# Swap by swap: a nanobody against a bacterial UPF0235 protein

The target was the bacterial UPF0235 protein ACD_30C00047G0016.

Target sequence: MKISVSAKPKSKKEFIKKLKDFSYSVAVKEEAKEGRANEAVIKALSEYFNIPKSEIKIVTGLSFKQKIIELPLTEKEIKEIEDSKILQPRLIP

Starting nanobody, numbered sequentially along the chain: EVQLVESGGGLVQPGGSLRLSCAASGFTFSDFSMYWVRQAPGKGLEWVATINRSGNKIYYVDSVKGRFTISRDNAKKSLYLQMNSLRAEDTAVYYCARLNIVFFSPEDPDDDDEYRGQGTLVTVSS

Predicted starting complex, target first:
Amino acid sequence: MKISVSAKPKSKKEFIKKLKDFSYSVAVKEEAKEGRANEAVIKALSEYFNIPKSEIKIVTGLSFKQKIIELPLTEKEIKEIEDSKILQPRLIP
Amino acid sequence: EVQLVESGGGLVQPGGSLRLSCAASGFTFSDFSMYWVRQAPGKGLEWVATINRSGNKIYYVDSVKGRFTISRDNAKKSLYLQMNSLRAEDTAVYYCARLNIVFFSPEDPDDDDEYRGQGTLVTVSS
Repeated sequence: MKISVSAKPKSKKEFIKKLKDFSYSVAVKEEAKEGRANEAVIKALSEYFNIPKSEIKIVTGLSFKQKIIELPLTEKEIKEIEDSKILQPRLIP
Repeated sequence: EVQLVESGGGLVQPGGSLRLSCAASGFTFSDFSMYWVRQAPGKGLEWVATINRSGNKIYYVDSVKGRFTISRDNAKKSLYLQMNSLRAEDTAVYYCARLNIVFFSPEDPDDDDEYRGQGTLVTVSS
């Protein structure tokens, strides 16, 4: 299925932030140059969803921060993966 | 605007019980995992418990396992913490929080994207 991704290249930190169901912000350290940020976004999604990078396709927005990305997952599978991957929050003084 | 309002704190004797509540507004509550953190006097924040969107994945810090129960009611947009067998070391301000970040670089500890309420004080004293 298709998800919405707001890419944040040249970020100080790397993360995936959920904005709403099927919508994410993906921060990467790589520059938005020569596909480096796109590769980093695909890598981050591959690691989070535990799917091969070759099965993740940028459908629109190759040259833009706002992207539509096809995943080899159903809506239900995405929700199940999110529920199975709860992170313990970092405690910050 | 995202708002989280904690309530239910108070003074209780060791071995006693309290139930904390958190009322959420300004976002789709059922879309997010939620958690409780606490801050004892003069100390940093300690994570207490986490619950996923549907409530079927739950985690606790070891010091509260078997004594505290996190739960949620998505229809009422509410998060709860049932605290039993309370001890003096449980004395803290308790905060509920919305978990925004789903994946994280290990080298980046920032909490810039965390929302939490103003807290509710729990005092356990004989």

All structures and outcomes came from comparing computed predictions of the interface, and none was measured.

## 1. Binder positions 31 and 104

Swapping aspartate 31 to arginine and phenylalanine 104 to serine was predicted to leave an about equally good binder. In CDR1, Arg31 replaced a like-charge pairing with a salt bridge to target Asp21, but sat near the positive target Lys79. In CDR3, Ser104 hydrogen-bonded to target Arg90, where the ring had rested, and touched target Phe15. Gains and costs may have cancelled. The starting design remained the reference, meaning the best design so far, on which each variant was built.

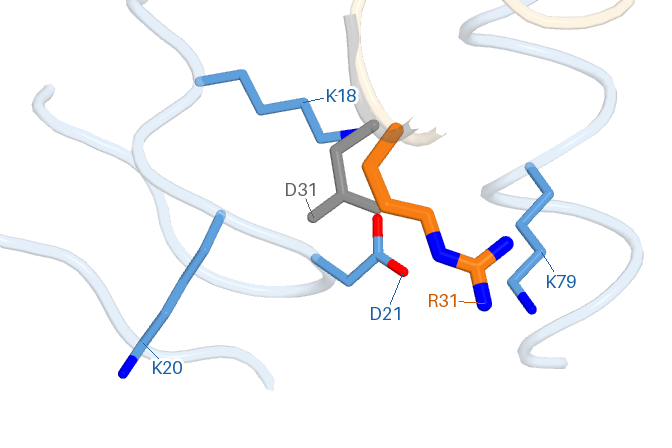
Aspartate 31 to arginine, with the old side chain gray, the new one orange, and target Lys18, Lys20, Asp21 and Lys79 blue. Only one of the repeated predictions is pictured each time, with dashes for its possible hydrogen bonds; a bond that most other predictions lack is treated as absent in the text.

## 2. Binder positions 99, 103, 104 and 106

With leucine 99 to serine, phenylalanine 103 to glycine, phenylalanine 104 to proline and proline 106 to tyrosine, predicted affinity stayed roughly put. Ser99 lost target Pro89, and Tyr106 only grazed the target. Gly103 gave up the ring's packing but kept the backbone hydrogen bond to target Ile16, while Pro104 leaned on target Tyr48, perhaps compensating. None of these swaps was kept.

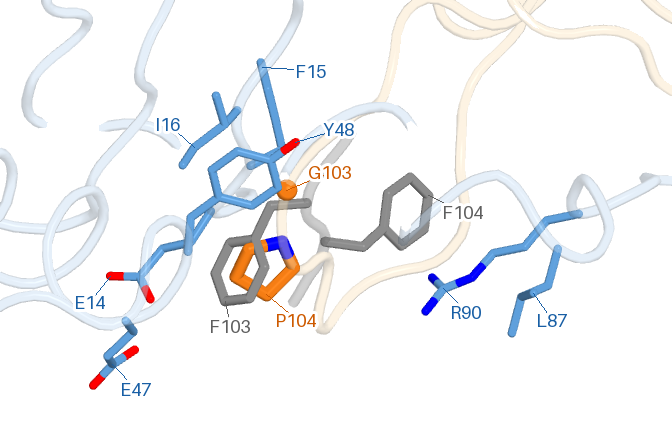
Phenylalanine 103 to glycine and phenylalanine 104 to proline, near target Ile16, Glu47, Tyr48 and Arg90.

## 3. Binder positions 31 and 32

Versus the reference, the variant with aspartate 31 to glutamate and phenylalanine 32 to tryptophan was predicted to be the stronger binder. Phe32 had only brushed target Lys18 and Leu19, whereas the larger indole lay against both strand residues. The longer Glu31 formed a salt bridge with target Lys79. The pose also shifted, giving CDR2 new hydrogen bonds to target Asp83 while shedding some contact with target Pro89 and Leu91. Neither swap could be credited alone, and both were kept.

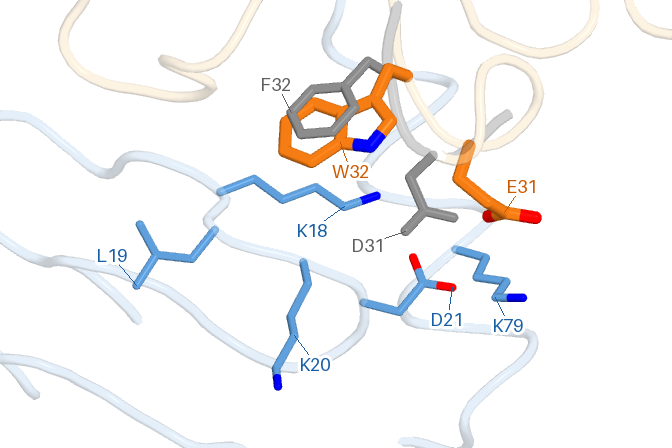
Aspartate 31 to glutamate and phenylalanine 32 to tryptophan, beside target Lys18, Leu19, Asp21 and Lys79.

## 4. Binder positions 100, 102, 107 and 108

Swapping asparagine 100 to aspartate, valine 102 to isoleucine, glutamate 107 to aspartate and aspartate 108 to glutamate gave a stronger predicted binder. Ile102 retained valine's contacts with target Ile16 and Tyr48 and also reached Tyr24, plausibly filling that hydrophobic patch better. Asp100 kept its predecessor's contacts with target Lys17 and Lys18, whose charge may suit an acid. Binder residues 107 and 108 only skimmed the surface, and Glu31 lost its salt bridge. All four swaps entered the reference.

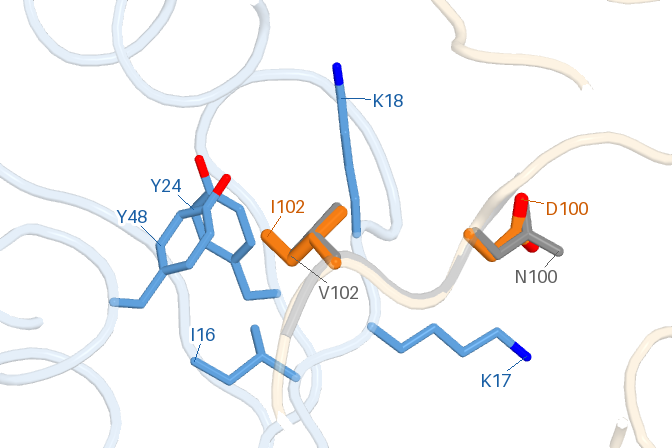
Valine 102 to isoleucine and asparagine 100 to aspartate, with target Ile16, Lys17, Lys18, Tyr24 and Tyr48.

## 5. Binder position 54

On changing serine 54 to methionine, predicted affinity decreased. Ser54 had hydrogen-bonded to target Asp83 through both backbone and side chain. Methionine, which has no hydroxyl, found no lasting contact, and binder Asn52 and Arg53 also lost hydrogen bonds to Asp83. A small polar residue seemed to support this network on the target helix, and serine stayed.

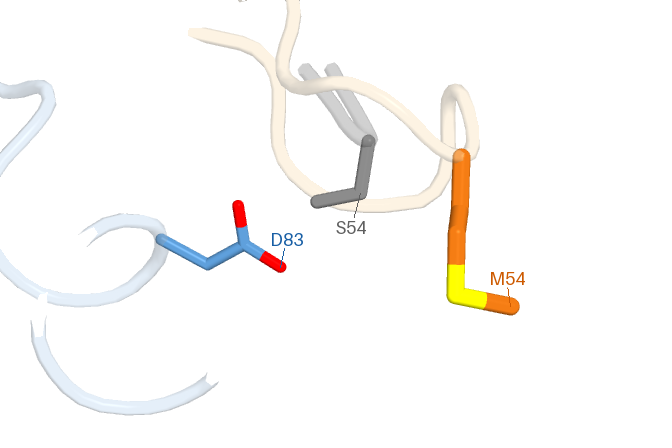
Serine 54 to methionine, next to target Asp83.

## 6. Binder position 103

Against the reference, the phenylalanine 103 to proline variant was modelled as a far weaker binder. The backbone hydrogen bond to target Ile16 vanished, along with packing against Ile16, Glu47 and Tyr48, and Pro103 met target Arg90 instead. Proline lacks an amide hydrogen and restricts the backbone, so it pairs poorly with a strand. Since variant 2 had tolerated losing the ring, the backbone was the likelier problem. The swap was dropped.

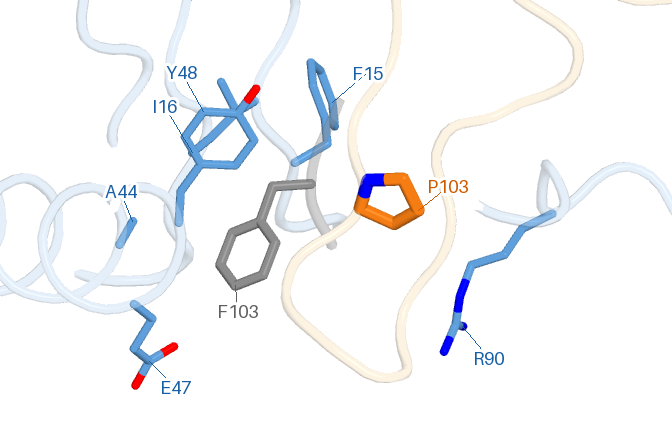
Phenylalanine 103 to proline, among target Ile16, Glu47, Tyr48 and Arg90.

## 7. Binder positions 32 and 110

Swapping tryptophan 32 to glutamine and aspartate 110 to tyrosine was predicted to leave a much weaker binder. Gln32 no longer held target Lys18 and Leu19, and neighbouring Glu31 lost its backbone hydrogen bond to that lysine. Tyr110 made only glancing contact with target Arg90, Leu91 and Ile92. Losing the broad indole surface was a plausible cause, though it was not tested alone. The reference was unchanged.

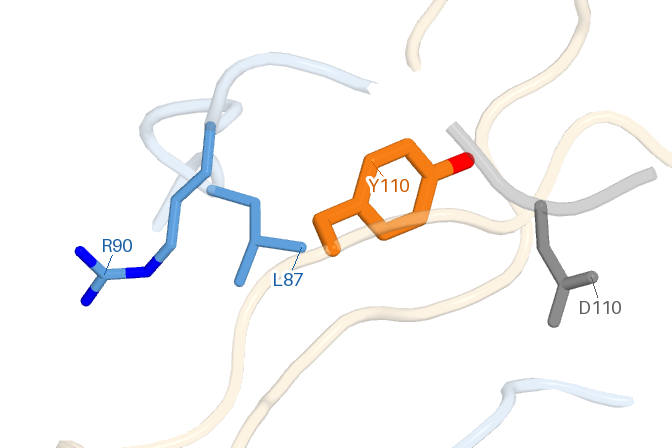
Aspartate 110 to tyrosine near target Leu87 and Arg90, with the old binder laid onto the new pose.

## 8. Binder position 114

With glutamate 114 to phenylalanine, computed affinity increased. The glutamate had lacked a stable partner, whereas the ring settled against Pro89 and Leu91 in the target's C-terminal loop. These nonpolar side chains offer little to a carboxylate, so covering them with an aromatic ring probably explained the gain. Binder Asp110 also picked up a salt bridge to target Lys13. Phe114 was carried forward.

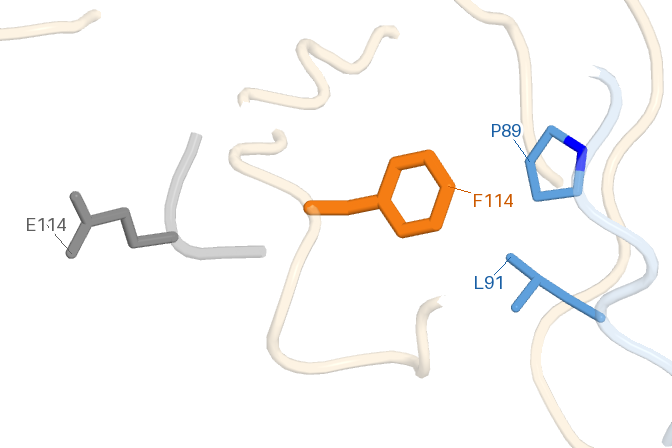
Glutamate 114 to phenylalanine beside target Pro89 and Leu91, with the old binder laid onto the new pose.

## 9. Binder position 100

Versus the reference, the aspartate 100 to tyrosine variant was the weaker predicted binder. Local contacts did not explain this, as Tyr100 still lay against target Lys17 and paired with the backbone of Lys18. Farther away, binder Phe114 lost target Pro89 and Leu91. That loss, or the removal of a negative charge near two lysines, may have been responsible. Asp100 stayed.

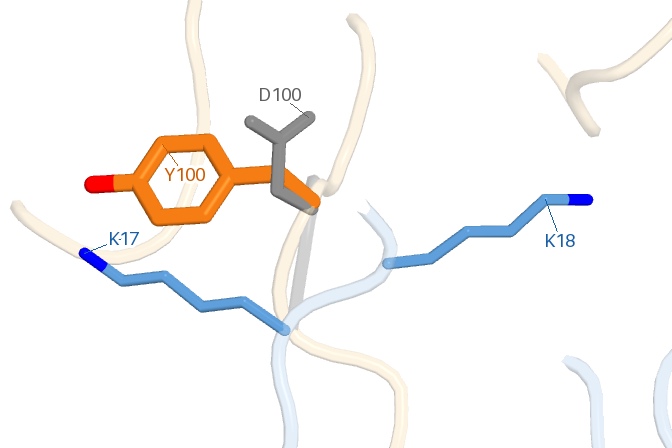
Aspartate 100 to tyrosine, with target Lys17 and Lys18.

## 10. Binder positions 103 and 109

Swapping phenylalanine 103 to glycine and proline 109 to phenylalanine produced a stronger binder in the prediction. Gly103 again shed the ring's packing while preserving the backbone bond to target Ile16. Phe109 kept contact with target Pro89 and added backbone hydrogen bonds to Arg90 and Ile92. Replacing proline frees an amide hydrogen, which may have helped CDR3 pair with this loop, although the swaps were not separated. Both joined the reference.

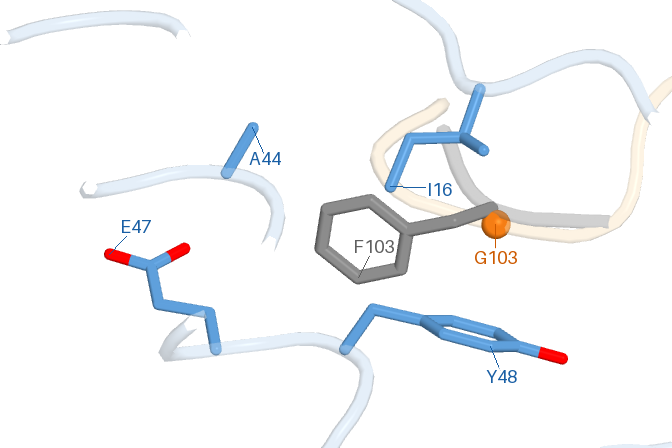
Phenylalanine 103 to glycine, near target Ile16, Ala44, Glu47 and Tyr48.

## 11. Binder positions 52 and 109

After asparagine 52 to arginine and phenylalanine 109 to tryptophan, predicted affinity fell sharply. Trp109 touched target Pro89 and Leu91 but lacked the backbone bonds to Arg90 and Ile92. Arg52 gained a hydrogen bond to the backbone of target Lys85 while losing Ile86, and binder Thr50 lost its hold on target Ile86 and Leu87. Extra bulk at either site may have disturbed the fit along the target loop. Both swaps were discarded.

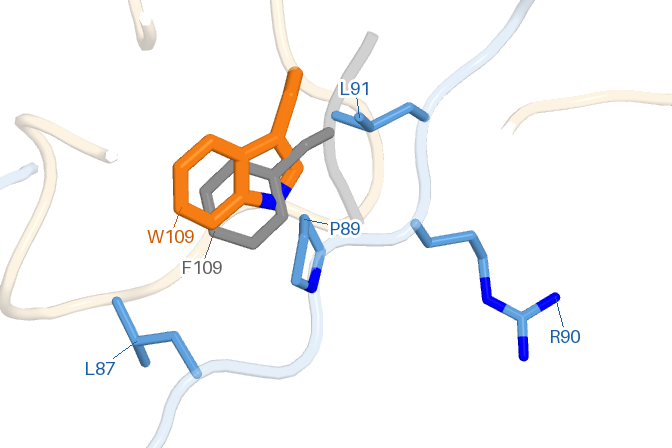
Phenylalanine 109 to tryptophan, with target Leu87, Pro89, Arg90 and Leu91.

## 12. Binder positions 58 and 59

Compared with the reference, the variant with isoleucine 58 to tyrosine and tyrosine 59 to leucine was predicted to bind about equally well. Position 58 hardly reached target Ile86 with either side chain. Leu59 covered target Ile86 and Gln88 as tyrosine had, suggesting that this contact did not require an aromatic ring. The reference stood.

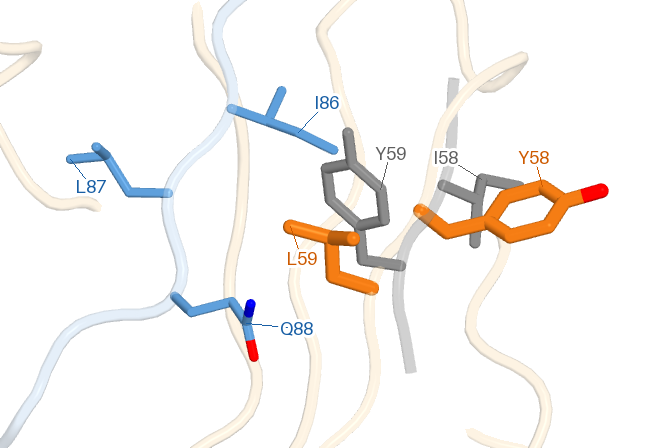
Tyrosine 59 to leucine and isoleucine 58 to tyrosine, beside target Ile86, Leu87 and Gln88.

## 13. Binder positions 33 and 103

Swapping serine 33 to methionine and glycine 103 to glutamine left a far weaker predicted binder. Both residues gained packing, Met33 against target Ile86 and Gln103 against target Ile16 and Tyr48. However, binder Ile101 lost target Phe15, and binder Phe104 lost target Ile16 and Ala44. The larger side chains may have displaced their neighbours, but the contacts did not clearly account for so large a drop. Neither was kept.

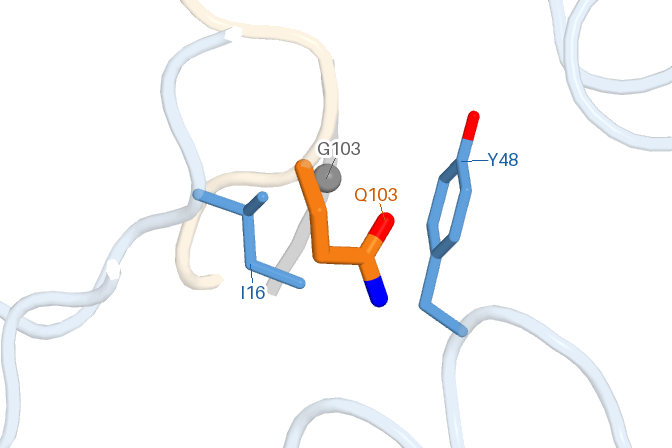
Glycine 103 to glutamine, with target Ile16 and Tyr48.

## 14. Binder positions 53 and 100

With arginine 53 to tyrosine and aspartate 100 to lysine, expected affinity dropped steeply. The variant could not be placed reliably on the target, so its contacts were unknown. Arg53 had formed salt bridges with target Asp21, Glu82 and Asp83, which tyrosine cannot do, and Lys100 would bring a positive charge beside target Lys17 and Lys18. Either change could have spoiled the charge match. The reference was retained.

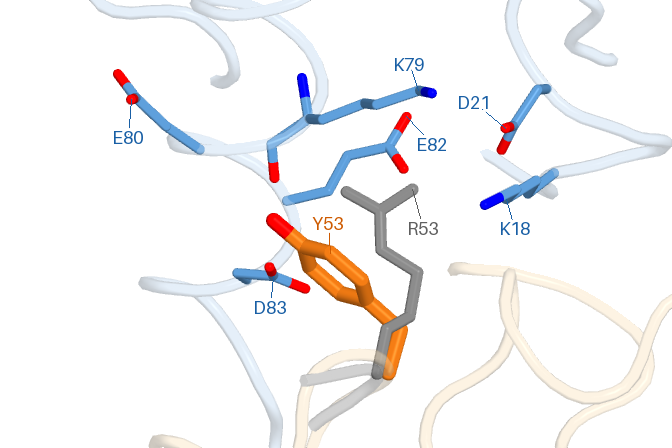
Arginine 53 to tyrosine near target Asp21, Lys79, Glu82 and Asp83, with the variant laid onto the earlier design's pose.

## 15. Binder positions 31 and 33

Versus the reference, the variant with glutamate 31 to arginine and serine 33 to aspartate was computed to be much the weaker binder. Arg31 again bridged to target Asp21. Asp33, however, put a negative charge near target Asp83, and binder Asn52 lost its contacts with that residue. Because Arg31 had been tolerated in variant 1, albeit in a different background, repulsion from Asp33 seemed the likelier cause. Both swaps were dropped.

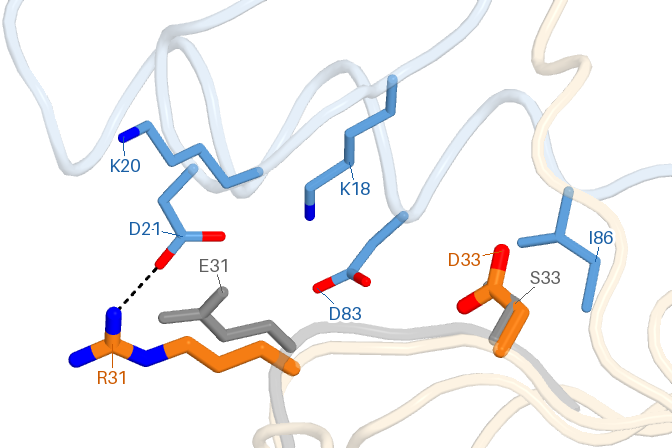
Glutamate 31 to arginine and serine 33 to aspartate, among target Lys18, Asp21, Asp83 and Ile86.

## 16. Binder positions 33 and 110

Swapping serine 33 to alanine and aspartate 110 to threonine was predicted to yield a stronger binder. Ala33, like serine, only grazed target Ile86. Thr110 lightly brushed target Leu91, Ile92 and Pro93, where aspartate had brushed only Leu91. These faint contacts did not explain the gain, though lower polarity beside nonpolar residues may have helped. Both swaps were kept.

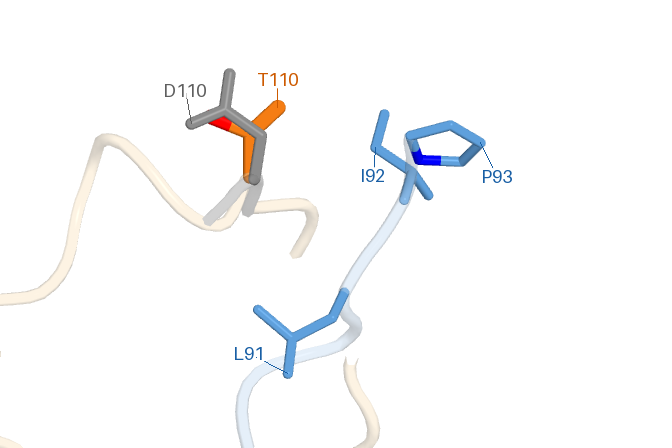
Aspartate 110 to threonine, beside target Leu91, Ile92 and Pro93.

## 17. Binder position 104

On changing phenylalanine 104 to glycine, predicted affinity stayed about the same. Phe104 had rested against target Glu14, Phe15, Ile16 and Ala44 and shared a backbone hydrogen bond with Phe15, whereas Gly104 made only marginal contact. The contacts did not explain why so much could be lost at no clear cost, though variants 1 and 2 had also tolerated replacing this ring. Phe104 stayed.

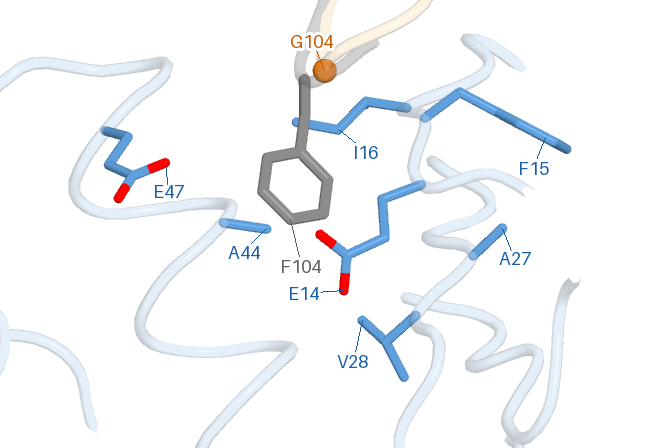
Phenylalanine 104 to glycine, near target Glu14, Phe15, Ile16 and Ala44.

## The final design and what the target wants

Variant 16 was the best overall, with a confidently modelled interface and far better predicted binding than the start. It carried Glu31, Trp32, Ala33, Asp100, Ile102, Gly103, Asp107, Glu108, Phe109, Thr110 and Phe114.

Final sequence: EVQLVESGGGLVQPGGSLRLSCAASGFTFSEWAMYWVRQAPGKGLEWVATINRSGNKIYYVDSVKGRFTISRDNAKKSLYLQMNSLRAEDTAVYYCARLDIIGFSPDEFTDDDFYRGQGTLVTVSS

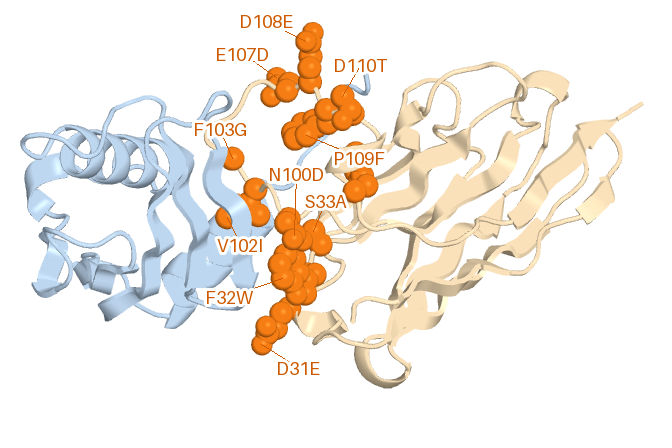
The whole final complex, with the target pale blue, the binder pale orange and side chains that differ from the start as orange spheres.

Along the target strand from Phe15 to Leu19, the predictions favored backbone pairing with CDR3. The preferred binders had aspartate at 100 beside the target's lysines, isoleucine at 102 against its tyrosines, glycine at 103 and a broad tryptophan at 32. These arrived in combined swaps, so their individual roles remained inferences.

Around target Asp83, the predictions favored retaining binder Asn52, the positive Arg53 and the small, polar Ser54, with a small uncharged residue at 33. Along the target loop from Ile86 to Ile92, they favored nonpolar cover and more backbone pairing. Binder Phe114 was the one gain isolated by a single swap, while Phe109 paired with the loop and framework Val37, Leu45 and Trp47 lay against it. Binder positions 58, 59 and 104 appeared tolerant.

The predictions disfavored proline at binder position 103, methionine at 54 and tyrosine at 100, each tested alone. On the less direct evidence of paired swaps, they also argued against glutamine at 32 or 103, bulk or negative charge at 33, arginine at 52, tyrosine at 53, lysine at 100, tryptophan at 109 and tyrosine at 110.